Side-chain changes in a minibinder against a flavin reductase family protein

The target is a flavin reductase family protein from Chloroflexota.

Target sequence: MRQVTPQEALSRKYPEWIVLVVSCAANGQVNVMPAGWSMVCSAKPPLYAVSVSPKRFTHKAILDSRAFVIAAPGPDMGEAVWYTGNHSGYDGDKMPASGLKTRPGTATPVPLIEGAVFNLECRLVQQVETGDHTVFVGEIVAAHVDDSVEGRLMNFGDGIYGLAQLVESTRYEAK

Starting binder: KIYEIDLYTAKGEFLRQSFLPEGEDLEEKLLKIIKKEKADEYLVEVEDRQGNAVKYFVIREGDKLKIIKL

The predicted pose of the binder on its target:
């Protein structure tokens, strides 16, 4: 074992799960940003946290609308995840070129991503400044599942995306 | 390879972020970004997502920019 910087150690966390953060700006512009720095952070009430740089368009959009959607990408969304992570909402509407399709939310003004494993409609309840990022905490006020979506997209780093696969496994059970 | 472009006011207040694919012209990209802004002077940081960054002072001169590496 050798001692390294935090940055070098954290580079070993790939592959990791990645989500799409959907937001709607005050001018009606829909924006999607991939995020790996997210988690379920409470069961009661159900809360979801996502870390977003103040430099991202998503940050401004969440503050303005106080809502966001967490979409778990479908297995065919690797190109969309890469595209939305490498194009800025400040440069214009990136939804058409992303290939992502949306439909209206049910509890917030933020749209849902079609073909996602799930969509979580979140209402902003807390924000915490954490160094060079803001952690937005949202209450999940509506949730949607598409049972026809198979596969789980993972971020392998360096623009590489792939599907999680169960290769060899053991079910551990209480006796 | 894609670089991050961070645009700040001359006083260091963040304005917006954009991206620059390798091989694309920085001045052309900055002109598009700055067209949306009112001031003539900016601070710009171009970063390669591995923490390597170059800083510039940028001055709008008509339809061109004066770009000074810091």
């Amino acid at each position: 074992m050798r001692q390294v910087t935090p940055q070098e150690a954290l580079s070993r966390k790939y592959p990791e799960w990645i989500v799409l953060v959907v937001s709607c700006a005050a001018n009606g512009q829909v924006n999607v940003m991939p995020a790996g720095w997210s988690m379920v952070c409470s069961a009661k009430p159900p809360l979801y946290a996502v870390s977003v740089s103040p430099k991202r368009f998503t940050h401004k959009a969440i503050l303005d609308s106080r809502a966001f959607v967490i979409a778990a990408p479908g297995p065919d969304m690797g190109e969309a995840v890469w595209y939305t992570g490498n194009h800025s909402g400040y440069d214009g509407d990136k939804m058409p070129a992303s290939g992502l399709k949306t439909r209206p939310g049910t509890a917030t003004p933020v749209p849902l991503i079609e073909g996602a494993v799930f969509n979580l409609e979140c209402r902003l309840v807390q924000q915490v400044e954490t160094g060079d990022h803001t952690v937005f905490v949202g209450e999940i006020v509506a949730a949607h599942v598409d049972d026809s979506v198979e596969g789980r997209l993972m971020n392998f780093g360096d623009g590489i995306y792939g599907l999680a696969q169960l290769v060899e496994s053991t079910r551990y059970e209480a006796k | 390879k894609i670089y991050e472009i961070d645009l700040y006011t001359a006083k260091g207040e963040f304005l917006r972020q954009s991206f620059l694919p390798e091989g694309e012209d920085l001045e052309e990209k900055l002109l598009k970004i700055i067209k949306k802004e009112k001031a003539d002077e900016y601070l710009v940081e171009v970063e390669d997502r591995q923490g390597n960054a170059v800083k510039y002072f940028v001055i709008r001169e008509g339809d061109k920019l004066k770009i000074i590496k810091l």

Nothing here was tested at the bench: structures and binding effects alike are computed.

The first variant makes the binder changes F14->R and F19->L. F14, in a loop, rests against target K55, while F19, on strand 2, lies against target N86, H87 and S88. Predicted affinity is much lower. The variant cannot be placed reliably on the target, so its contacts are unknown. Arginine may be repelled by K55, or leucine may cover less surface than the ring did.

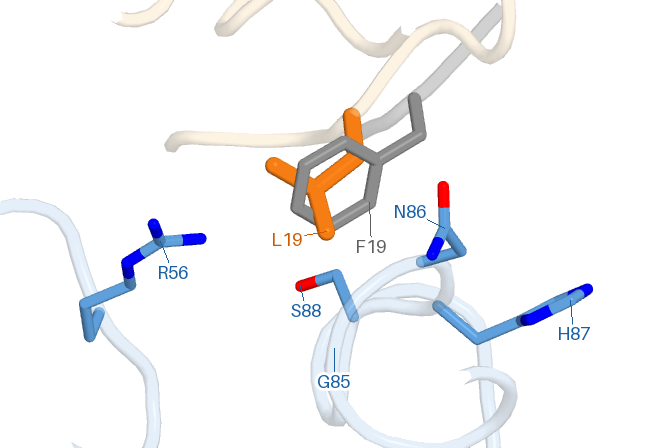
F19->L near target N86, H87 and S88, with the old side chain gray, the new one orange and target residues blue. Only one of the repeated predictions is pictured each time, with dashes for its possible hydrogen bonds; the text goes by what most predictions agree on, which may be fewer bonds.

R16->Q and Q17->I both alter strand 2. R16 lies against target Y90 and hydrogen-bonds to its backbone; Q17 touches target K55 and makes a backbone hydrogen bond to target S88. The predicted effect is strongly negative, and the binding mode becomes uncertain. Isoleucine may suit this polar patch poorly, though the two changes cannot be separated.

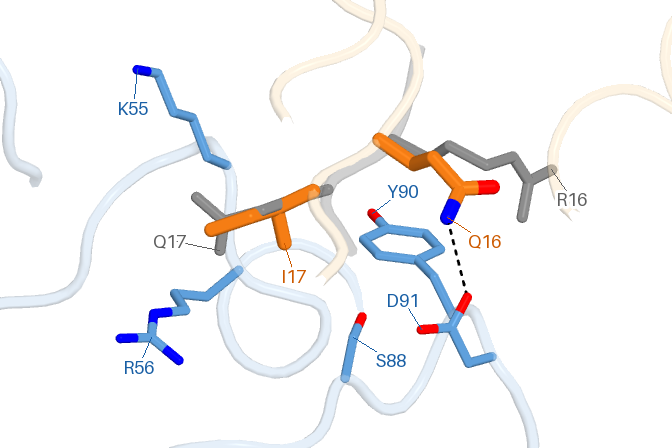
R16->Q and Q17->I beside target K55, R56, S88 and Y90.

Next come R49->T and Q50->T, in a binder loop. R49 hydrogen-bonds to target N86 and the backbone of G85, while sitting near the like charge of target R56. Q50 only grazes target Q7. The pair is expected to reduce affinity. No dependable complex emerges, but threonine is probably too short to replace arginine's hydrogen bonds.

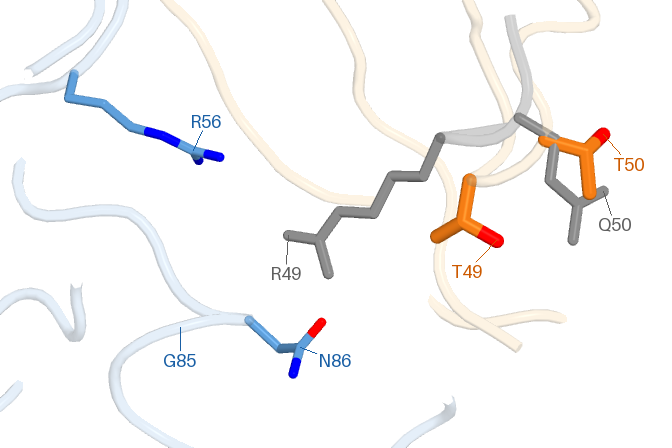
R49->T and Q50->T with target R56, G85 and N86.

R16->N replaces the arginine that bonds to the backbone of target Y90, and E45->D shortens a strand 3 residue that just brushes target K55. Predicted affinity is higher, and this variant becomes the current lead. N16 still lies against Y90 without the hydrogen bond, and D45 makes no lasting contact. These contacts do not explain the gain. Elsewhere in this lead, binder F14 also touches target Y90, Q17 hydrogen-bonds to target R56, and E47 pairs with target K55.

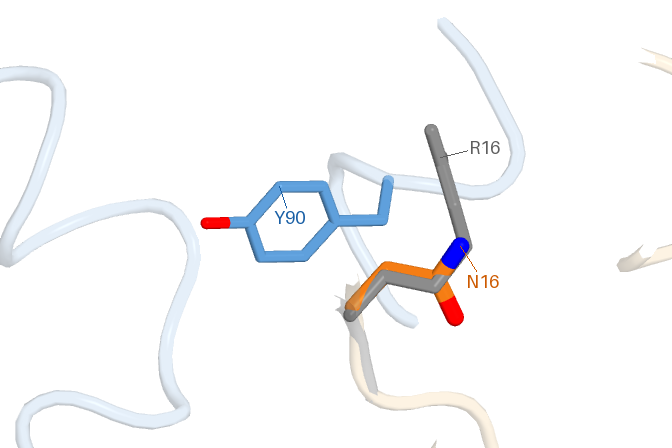
R16->N next to target Y90.

S18->K changes a strand 2 serine that hydrogen-bonds to target D91. This is expected to reduce affinity sharply, and the model cannot settle on a bound position. Lysine complements aspartate in charge, but it may be too long for a spot where serine already reaches its partner.

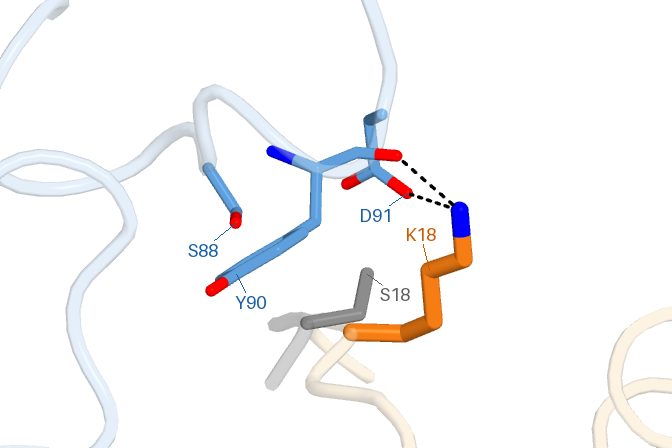
S18->K with target S88, Y90 and D91.

F19->Y adds a hydroxyl to the ring lying against target N86, H87 and S88. The predicted effect is negative. Tyrosine keeps those contacts and hydrogen-bonds to target R56, but binder Q17 loses its own bond to R56, and F14 leaves target Y90. The new bond seems to come at the expense of existing ones.

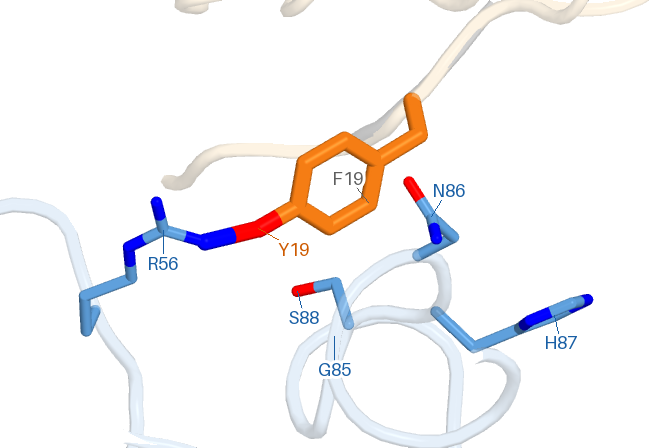
F19->Y among target R56, N86, H87 and S88.

Another variant combines F14->L, at the ring touching target K55 and Y90, with Q50->H, at the loop residue skimming target Q7. Predicted affinity is far lower, with no trustworthy placement. F14 makes more contact than Q50, so losing its flat ring is the likelier cause.

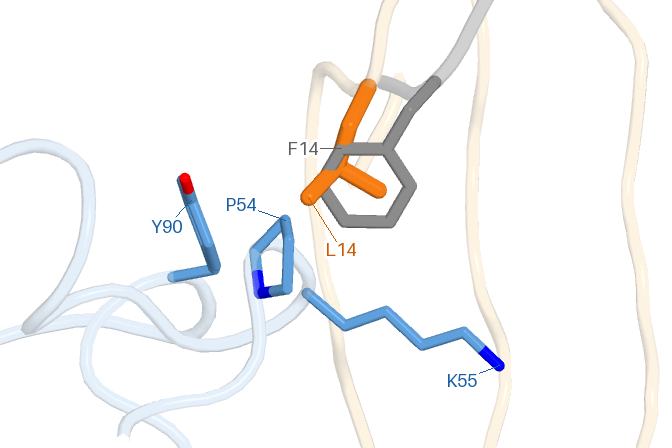
F14->L near target P54, K55 and Y90.

Q17->A and S18->A trim neighbors on strand 2. Q17 touches target K55 and bonds to R56 and S88, while S18 bonds to target D91. Together they have a large negative predicted effect, and the binder's position is unresolved. Alanine can keep a backbone hydrogen bond, but cannot supply side-chain bonds to R56 or D91.

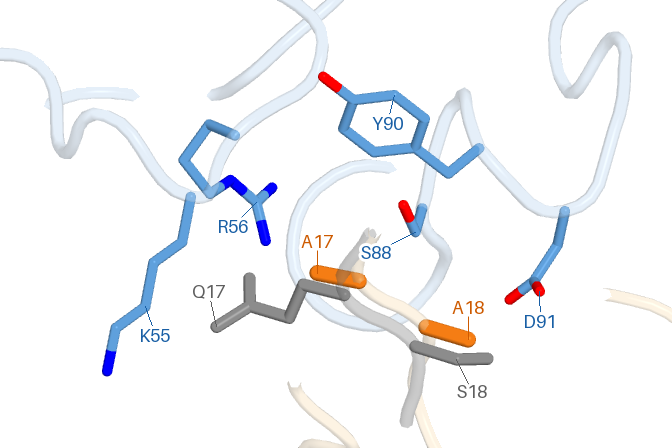
Q17->A and S18->A facing target K55, R56, S88 and D91.

On the binder's helix, K29->N replaces a salt bridge partner of target D91, and K36->L replaces a lysine bonded to the backbone of target Y90. Predicted affinity is much lower. Neither new residue holds a contact, and binder F14 also slips off Y90. The lysines probably provide the reach and charge that let the helix engage the target.

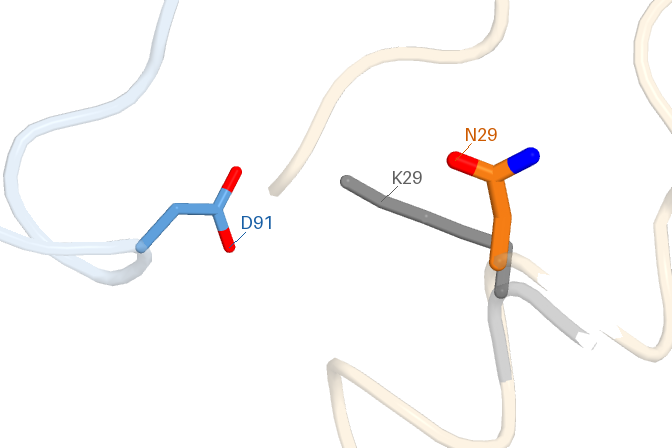
K29->N beside target D91.

Y8->H alters a strand 1 residue at the fringe of target K55, and Q17->E puts a charge on the glutamine contacting target K55, R56 and S88. The combination is expected to reduce affinity greatly. It yields no reliable complex to explain why. An acid looks suited to these basic neighbors, so the fault could lie with glutamate's geometry or with losing Y8.

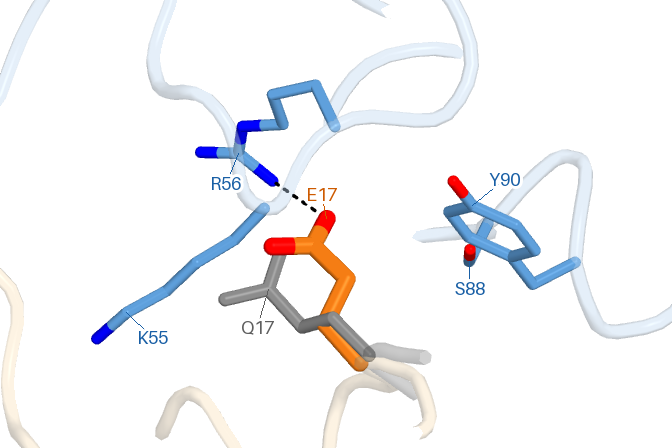
Q17->E with target K55, R56 and S88.

E4->D shortens the strand 1 acid that forms a salt bridge with target R56, while F14->S removes the ring against target K55 and Y90. The predicted effect is strongly negative, leaving the bound arrangement in doubt. Aspartate may fall short of R56, and serine offers little surface for packing.

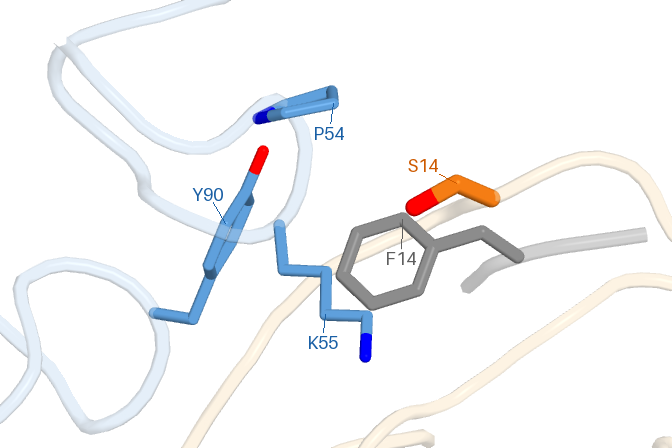
F14->S near target P54, K55 and Y90.

D6->Y replaces the strand 1 aspartate that lies against target K55 and pairs with its charge. It comes with R49->G, at the arginine bonded to target G85 and N86. Predicted affinity is far lower, and no convincing binding mode is found. Tyrosine cannot form the salt bridge and glycine has no side chain, so either change could be costly.

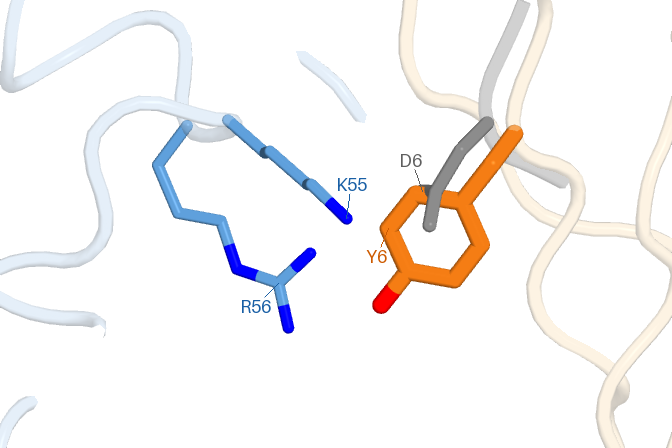
D6->Y beside target K55 and R56.

F19->A removes the ring covering target N86, H87 and S88, and I33->P changes a helix residue that scarcely reaches target D91. A steep reduction in affinity is expected, and the variant cannot be docked with confidence. Alanine probably leaves a gap, while proline, lacking a backbone NH, may disrupt the helix.

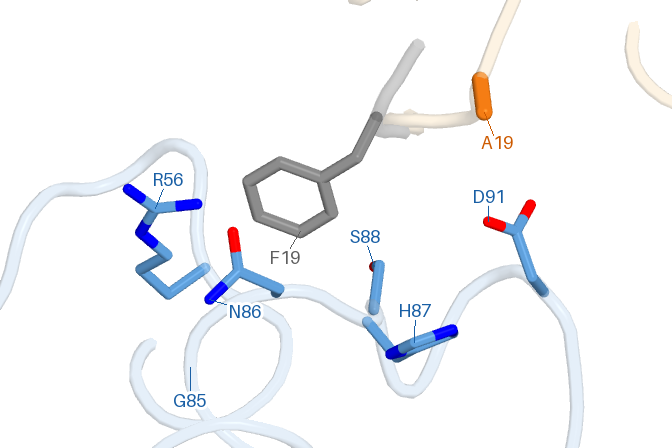
F19->A with target N86, H87, S88 and D91.

F14->D, on its own, puts an acid in place of the ring touching target K55 and Y90. Predicted affinity is much lower, and placement is unreliable. Despite the lysine nearby, opposite charge does not seem to substitute for aromatic packing. This fits the earlier variants carrying arginine, leucine or serine here.

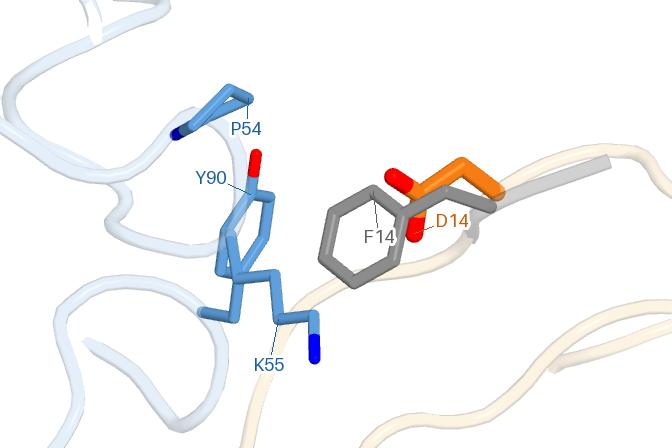
F14->D, laid onto the earlier design's pose, near target P54, K55 and Y90.

Q50->M makes the loop residue grazing target Q7 nonpolar. The predicted effect is negative. Methionine finds no lasting partner, and so slight a lost contact explains little; an exposed loop may simply prefer glutamine.

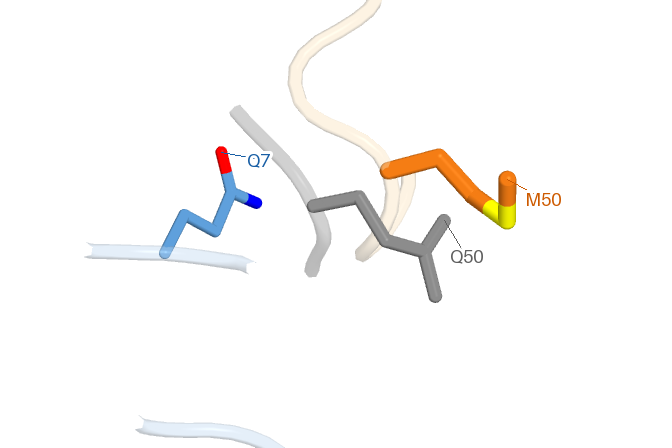
Q50->M near target Q7.

N16->R restores the original arginine where asparagine lies against target Y90, and Q17->D replaces the glutamine contacting target K55, R56 and S88. The pair is expected to enhance affinity and becomes the current lead. R16 keeps the packing, regains the bond to Y90's backbone and forms a salt bridge with target D91. D17 forms a salt bridge with R56 and adds another hydrogen bond to S88 alongside the backbone one.

These gains apparently outweigh the loss of binder F14 and K36 contacts with Y90, and of the E47 salt bridge with K55. Aspartate's short reach may suit position 17, given the earlier result with glutamate, but neither acid was tried alone.

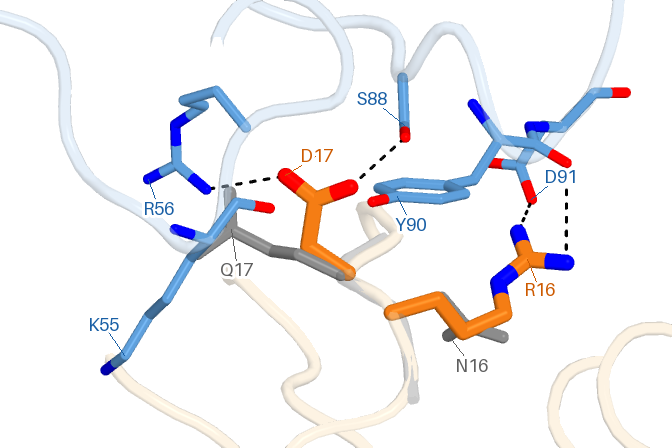
N16->R and Q17->D with target R56, S88, Y90 and D91.

E47->D shortens a strand 3 residue that now has no steady partner on the target. Predicted affinity is higher, making this the current lead. D47 has no steady partner either, so the contacts offer no explanation.

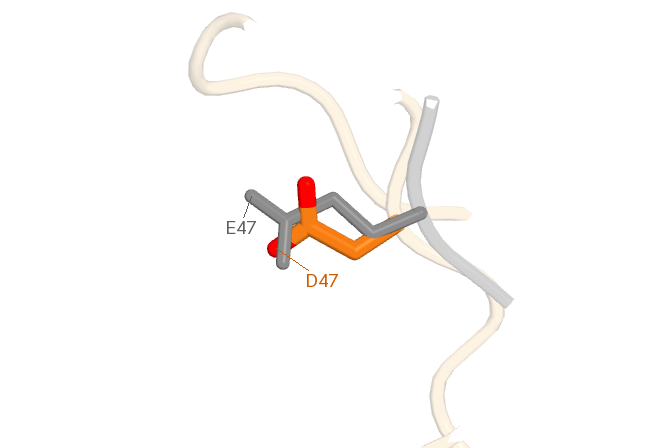
E47->D, with no target residue close enough to be drawn.

D17->A removes the acid engaging target R56 and S88, and F19->Y again modifies the ring against target N86, H87 and S88. Predicted affinity is lower. A17 keeps only the backbone bond to S88, while Y19 retains its packing and bonds to R56. Binder F14 regains target Y90, and Q50 makes a backbone bond to target Q7. These additions probably cannot repay the lost salt bridge, although tyrosine was also unfavorable by itself.

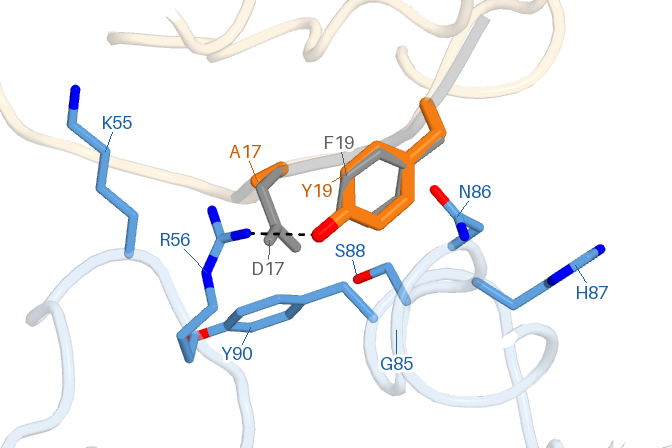
D17->A and F19->Y with target R56, N86, H87 and S88.

The best design overall carries Q17->D, E45->D and E47->D, with arginine back at position 16. Its predicted affinity is much higher than that of the starting binder, and its interface is modelled with confidence.

Final binder: KIYEIDLYTAKGEFLRDSFLPEGEDLEEKLLKIIKKEKADEYLVDVDDRQGNAVKYFVIREGDKLKIIKL

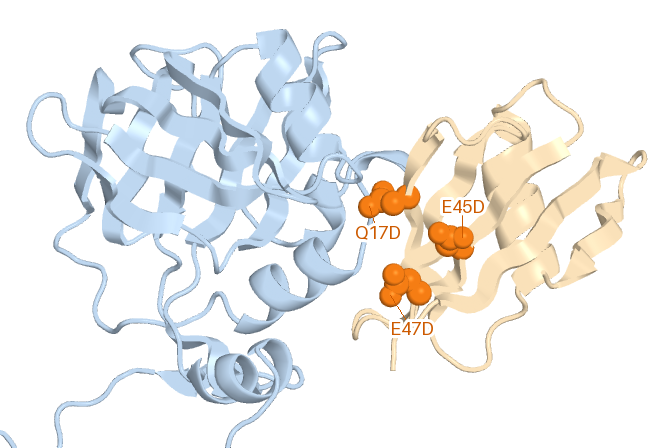
The whole final complex, with the target pale blue, the binder pale orange and side chains that differ from the start as orange spheres.

The predictions favor a binder that meets the target's K55 and R56 with acids: D6 for the lysine, and E4 and D17 for the arginine. Binder strand 2 carries much of the interface, with D17 also bonding to target S88, the small hydroxyl of S18 to D91, and R16 to the backbone of Y90, though asparagine at 16 also appeared in an improved variant. Long basic side chains at binder positions 29 and 49 reach target D91 and G85/N86, respectively. Phenylalanine is favored at 14, against target K55, and at 19, against N86 through S88, while binder I2 covers target W82 and N86.

Away from direct contact, the predictions favor aspartate at 47 and keep it at 45, for reasons the contacts do not reveal. They argue against replacing either phenylalanine, putting lysine at 18 or methionine at 50, removing both helix lysines at 29 and 36, and adding a charge or hydrogen bond at the cost of an interaction that already fits.